Reading a minibinder interface on the Rho-binding antiterminator

A cysteine, with its small and fairly nonpolar thiol side chain, sits on a helix of our target, the Rho-binding antiterminator from Plesiomonas shigelloides. Just before it runs a proline-containing loop, and after it come acidic and hydrophobic side chains.

Target sequence: MTNDYQPISCATYDLLELACMHHYKLHITQKSGEVIEGTAMDMQIENHQEFILLQLADGHEIRLRLDSLHAFSHERFGVQYLE

Starting minibinder, 83 residues: MSELEMHIVRARNIVGNDPNLAKIREKIIELARGSSISEMERVIHEAFREIDKALKKYPEKLAELREVNRNLILVSELRKALQ

Backbone model:
């Protein structure tokens, strides 16, 4: 069954997994242009879609679908772009 | 059984004998033979390439392919830490 979510590459997904393992604070630019900074907490799969869970500085958690990301960065691996 | 070996076994079990994932299975079996660090990195990158192909071809296998992906990144990280 085809849906509108397209999985990101393994190479990019792996960096997000490592960020969650180490609780890296990520700078994220969404395709909308919105910028978010948050600590990577976990990866989730729901209804054949993939999400990253972020904890914001005020302690609230948010969830972003991975295909909404344009770029993310951390000093350990620099800026990574998604198509 | 070591933690590294456990993750290889988990990856192998997820793939099982599915003929559609045969190329991924071949790379996991190659990894289990106890490769050098440089050869292990090559095998894992080749496995990621095959996983990316499978993600496009079999969208219904998203969750299991990401679980294989996660176990392989953990093998890579544990191997580096033991070096």

All structures and outcomes here are computed, so each verdict describes the quality of a predicted interface, unsupported by experiment.

The binder faces the site around target Cys10 with its third and fourth helices. Every substitution is in the binder, and each mutant is compared with the parent, meaning the best design so far.

Leu62Asp, in helix 4, is predicted to be severely damaging. The leucine nestles among target Pro7, Ile45, His48 and Glu50, whereas the aspartate mutant cannot be placed reliably on the target. A carboxylate probably suits neither the nonpolar neighbors nor the negative charge of Glu50.

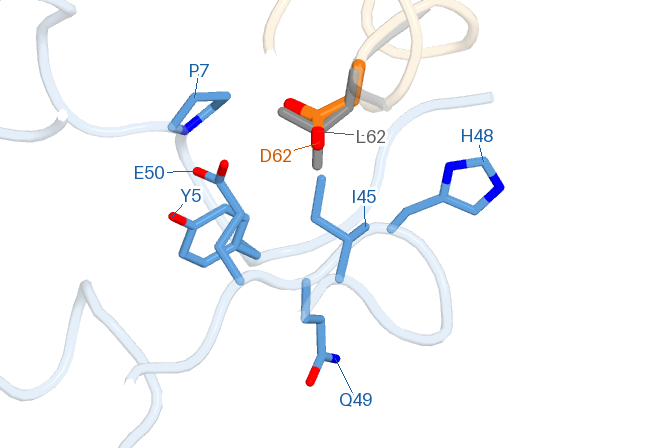
Leu62Asp is overlaid on the parent's pose, with the old side chain gray, the new one orange, and target residues including Pro7, Ile45 and Glu50 blue. These views use one predicted model apiece and draw its polar contacts as dashes; a bond that most other predictions lack is treated as absent in the text.

Leu62Ala is expected to be a weaker binder. Of the leucine's partners, alanine reaches only target Pro7. Binder Pro59 now meets Pro7 too, but binder Phe48 and Ile51 lose their hold on the target helix. Removing nonpolar bulk seems costly even when no charge is added.

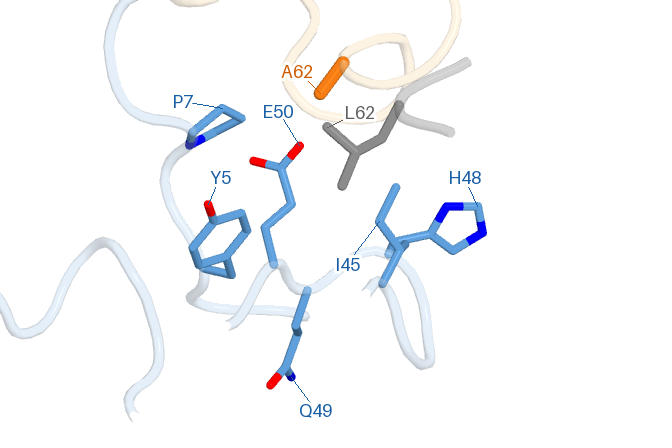
Leu62Ala is shown with target Pro7, Ile45, His48 and Glu50.

Phe48Leu, in helix 3, comes out ahead in the prediction and becomes the parent. Phenylalanine lies against target Cys10 and Asp14, while leucine keeps only the cysteine contact. Perhaps the large ring fits awkwardly beside the aspartate, in which case that contact is worth losing.

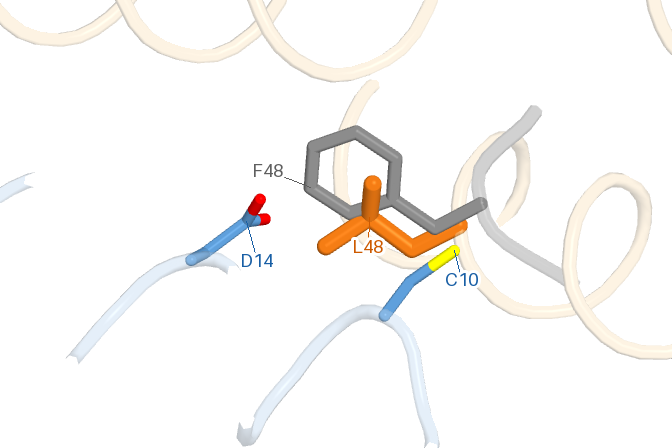
Phe48Leu appears beside target Cys10 and Asp14.

Asp52Gln, also in helix 3, is expected to reduce affinity sharply. Both side chains touch target Ser9 and Cys10 and hydrogen-bond to the Cys10 backbone. However, binder Leu48 and Asn69 lose contact with that cysteine, suggesting that the longer glutamine keeps its bond at the expense of the surrounding fit.

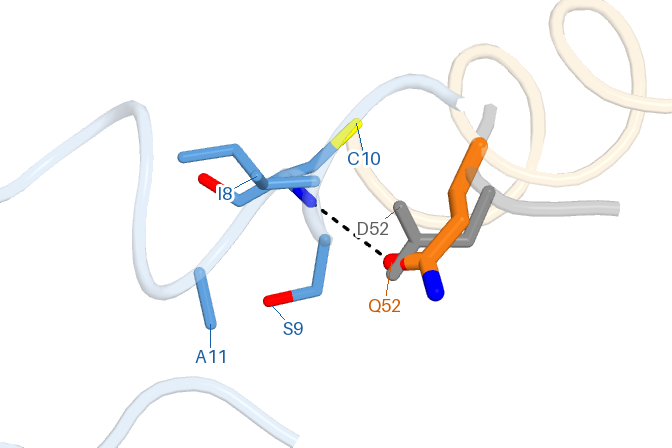
Asp52Gln is drawn with target Ile8 through Ala11.

Arg66His, in helix 4, comes out far behind in the prediction. Arginine hydrogen-bonds to the backbone of target Ile8, lies against Tyr13, Ile45 and Glu50, and forms a salt bridge with Glu50. With histidine, no dependable binding arrangement emerges. The shorter, mostly neutral ring presumably lacks both the reach and the charge.

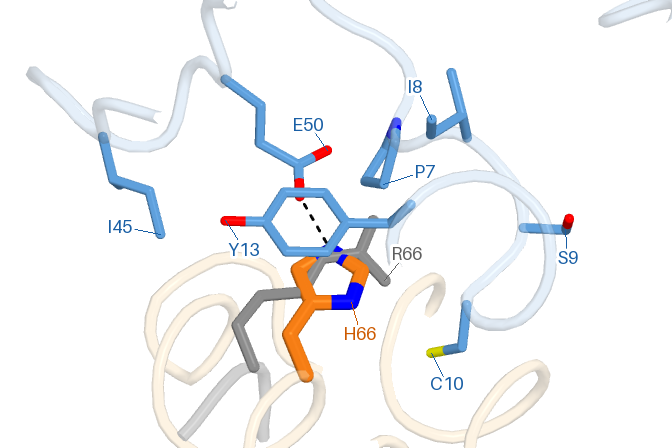
Arg66His is shown with target Ile8, Tyr13, Ile45 and Glu50.

Leu74Phe, farther along helix 4, is predicted to be damaging. Either residue rests on target Met21, and binder Ile73 even gains a contact with target Glu17. The contacts do not explain this setback.

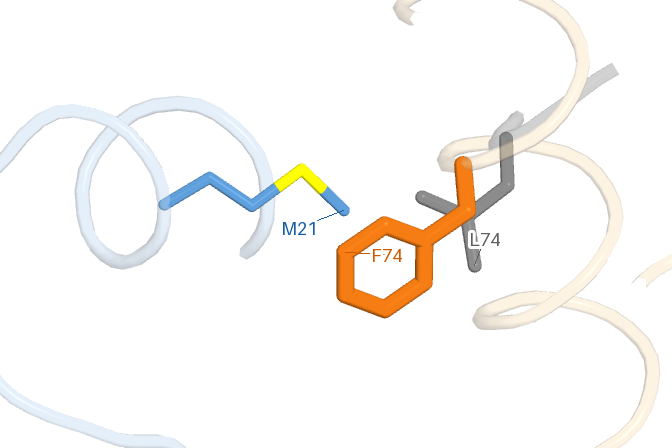
Leu74Phe appears next to target Met21.

Ala63Leu, in helix 4, is expected to reduce affinity. Alanine only grazes target Ile45, while leucine presses against it. The extra bulk may crowd a spot already served by binder Leu62 and Arg66, although the contacts show no clear cause.

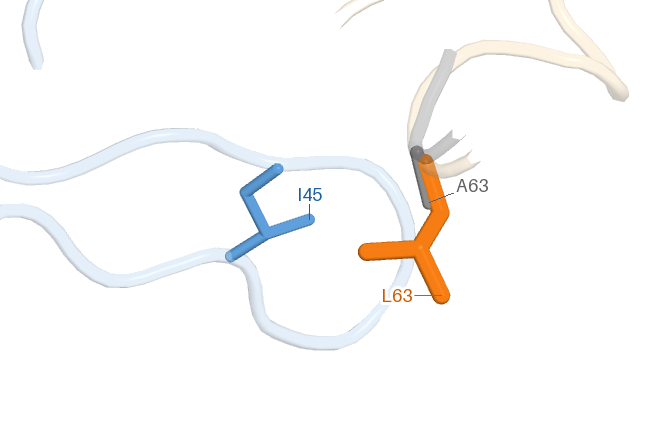
Ala63Leu is drawn with target Ile45.

Ile73Leu, in helix 4, is expected to enhance affinity greatly, and it joins Phe48Leu in the parent. Isoleucine touches target Asp14 and Leu18, and leucine adds Glu17. The two are isomers, so shape is the likely explanation: leucine branches farther from the backbone and may settle more closely against the target helix. It also generally favors helical structure more than isoleucine does.

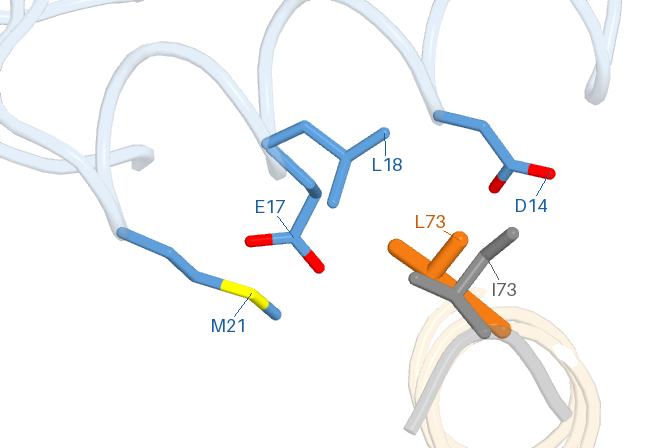
Ile73Leu faces target Asp14, Glu17, Leu18 and Met21.

Asp52Leu comes out behind in the prediction. Leucine touches target Pro7 and Ser9, but its side chain cannot hydrogen-bond to the Cys10 backbone. Contacts shift around target Pro7, His48 and Gln49, while binder Arg66 leaves target Ile45 and binder Asn69 loses its bond to target Asp14. Together with the glutamine result, this suggests that position 52 needs a short hydrogen-bond acceptor.

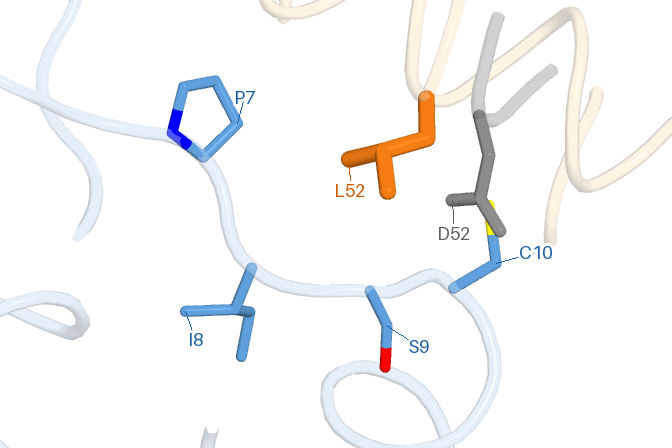
Asp52Leu is shown with target Pro7 through Cys10.

Glu60Asn, in the loop between helices 3 and 4, is predicted to be tolerated, with no real gain, so the parent stays. Both residues merely brush target His48, leaving little interaction to alter.

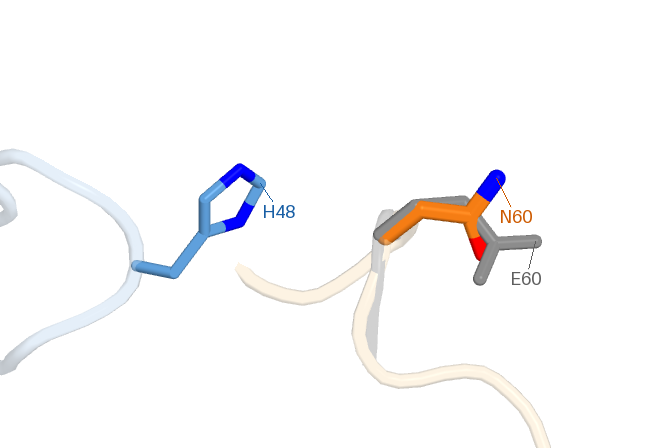
Glu60Asn appears near target His48.

Asn69His, in helix 4, is expected to be a much weaker binder. Like asparagine, histidine touches target Cys10 and hydrogen-bonds to Asp14, and it also reaches Tyr13. These contacts alone do not account for the loss, but the ring may be too large for this position.

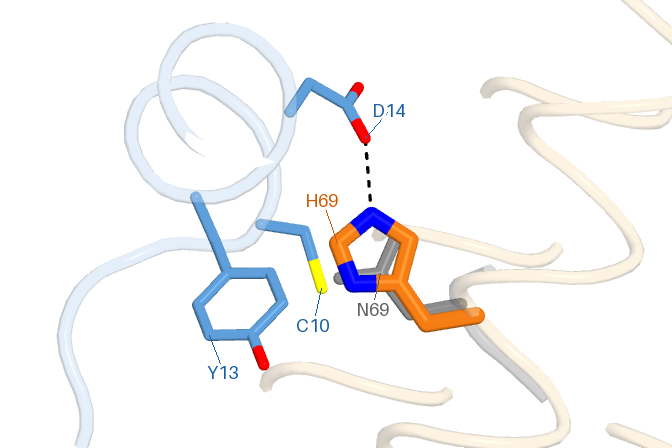
Asn69His is drawn with target Cys10, Tyr13 and Asp14.

Glu60His comes out level with the parent in the prediction and is not kept. Histidine, like glutamate, only skims target His48, consistent with a position at the edge of the interface.

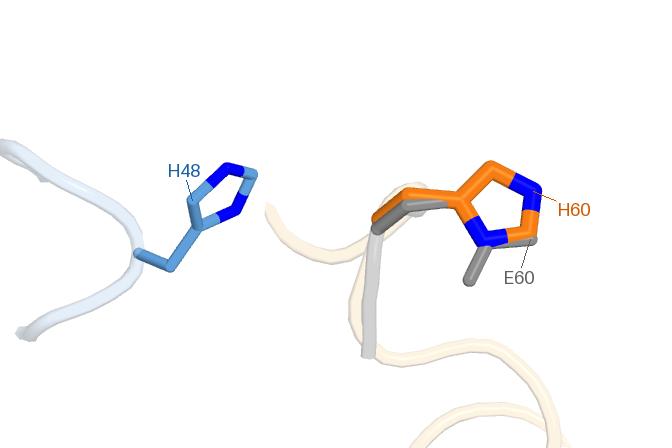
Glu60His is shown near target His48.

Leu48Glu is expected to leave affinity about the same, and leucine stays. Glutamate preserves the contact with target Cys10, though it brings a like charge near Asp14. The benefit of replacing phenylalanine therefore seems to come from removing the ring more than from any need for leucine.

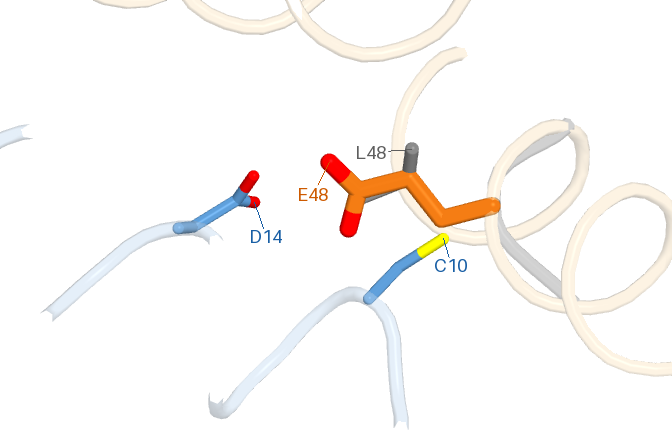
Leu48Glu appears with target Cys10 and Asp14.

Arg70Tyr, in helix 4, is predicted to be neutral, leaving the parent in place. Arginine forms a salt bridge with target Glu17 and touches Met21, while tyrosine lies against both. Either the charge pair contributes little or the ring's packing makes up for it.

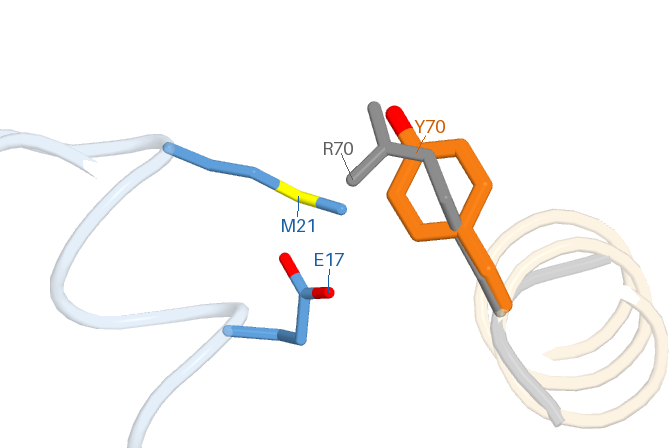
Arg70Tyr is drawn beside target Glu17 and Met21.

With Arg66Lys, affinity is expected to fall steeply. The binder adopts a different pose, in which lysine pairs with target Asp42, hydrogen-bonds to the Met43 backbone and touches Met43 and Ile45. Arginine's links to target Ile8, Tyr13 and Glu50 are gone. Positive charge alone apparently cannot replace the flat guanidinium group and its spread of hydrogen-bond donors.

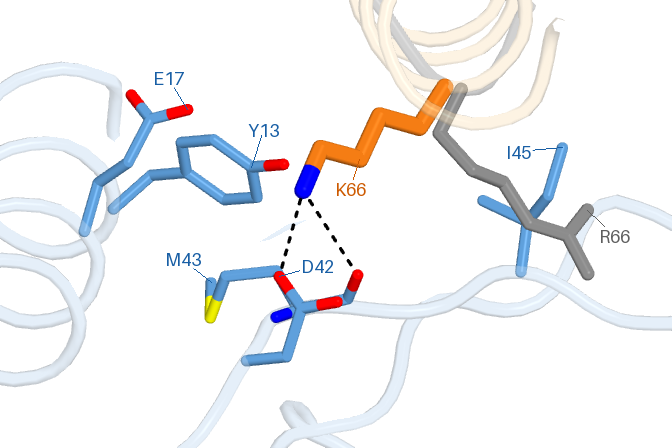
Arg66Lys is shown with the parent overlaid on the mutant's pose, near target Asp42, Met43 and Ile45.

Arg70Ile ties with the parent in the prediction and is not carried forward. Isoleucine gives up the salt bridge and the contact with target Met21, resting instead against Tyr13 and Glu17. As with tyrosine, charge looks dispensable here.

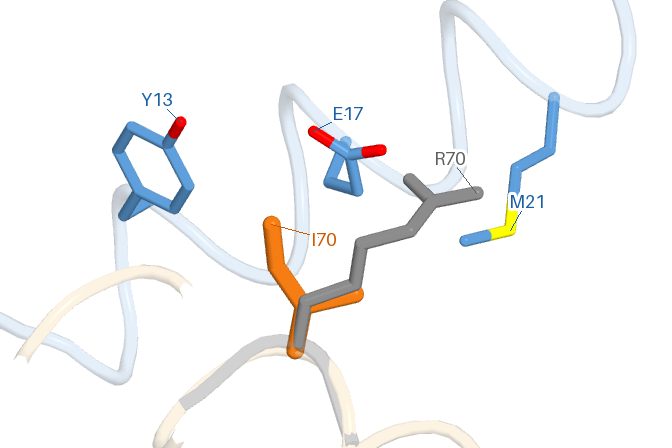
Arg70Ile appears with target Tyr13, Glu17 and Met21.

Arg66Met is predicted to be highly damaging. No trustworthy placement of the binder remains. Methionine is long and flexible, but it can reproduce neither arginine's hydrogen bond to target Ile8 nor its salt bridge with Glu50, so nonpolar length seems insufficient too.

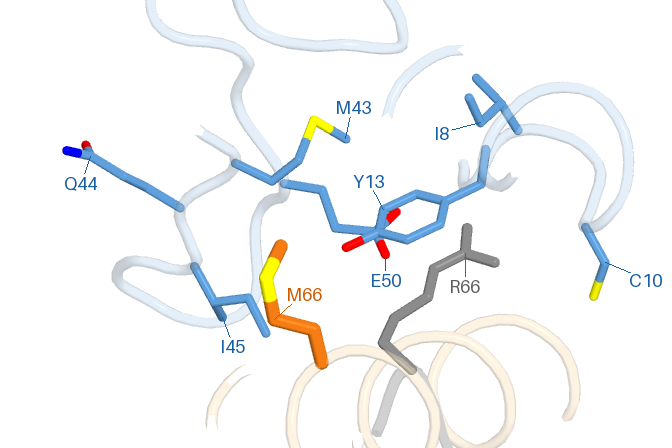
Arg66Met is drawn with target Ile8, Tyr13, Ile45 and Glu50.

Leu74Glu is predicted to be tolerated without advantage, and the parent keeps leucine. Glutamate scarcely reaches target Met21, which suggests that leucine's packing there contributes little.

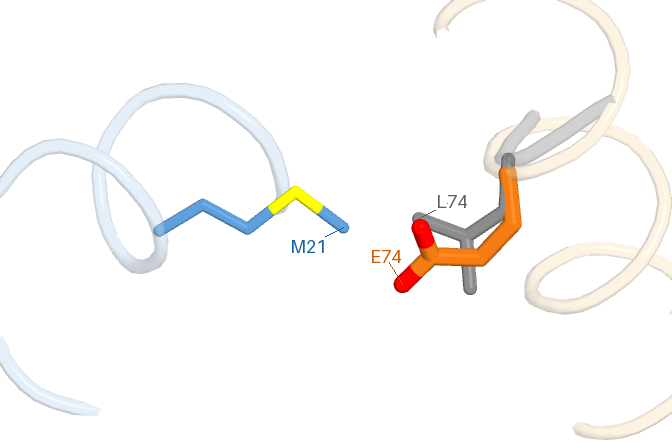
Leu74Glu is shown beside target Met21.

The best design of the series carries Phe48Leu and Ile73Leu. It is expected to be a much stronger binder than the start, and its interface is modelled with confidence.

Final sequence: MSELEMHIVRARNIVGNDPNLAKIREKIIELARGSSISEMERVIHEALREIDKALKKYPEKLAELREVNRNLLLVSELRKALQ

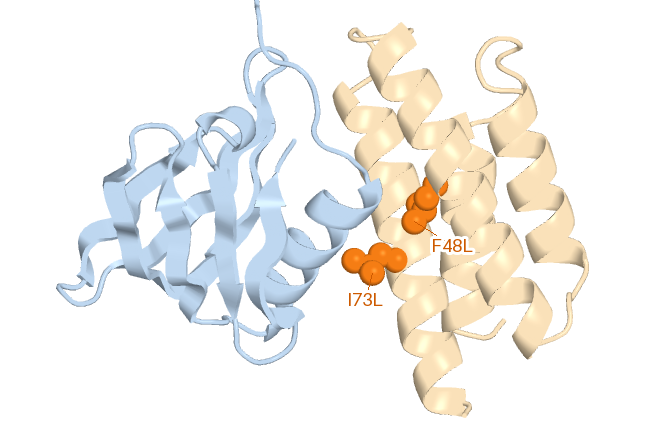
The whole final complex shows the target in pale blue and the binder in pale orange, with binder Leu48 and Leu73 as orange spheres.

What does this target want from a binder? The predictions favor arginine at binder position 66, linking the target's Ile8 backbone to Glu50, and leucine at 62, filling the space by target Pro7 and Ile45. Around target Cys10 they favor compact polar side chains, with binder Asp52 bonding to the cysteine's backbone and binder Asn69 to target Asp14. Leucine is strongly preferred to isoleucine at 73, against target Asp14, Glu17 and Leu18, while leucine or glutamate serves at 48.

Binder positions 60 and 70 accept varied chemistry in the predictions, and 74 accepts glutamate. The choices they disfavor are phenylalanine at 48 or 74, leucine at 63, histidine at 69, a small or acidic residue at 62, and replacements for Asp52 or Arg66, even one as conservative as lysine for arginine.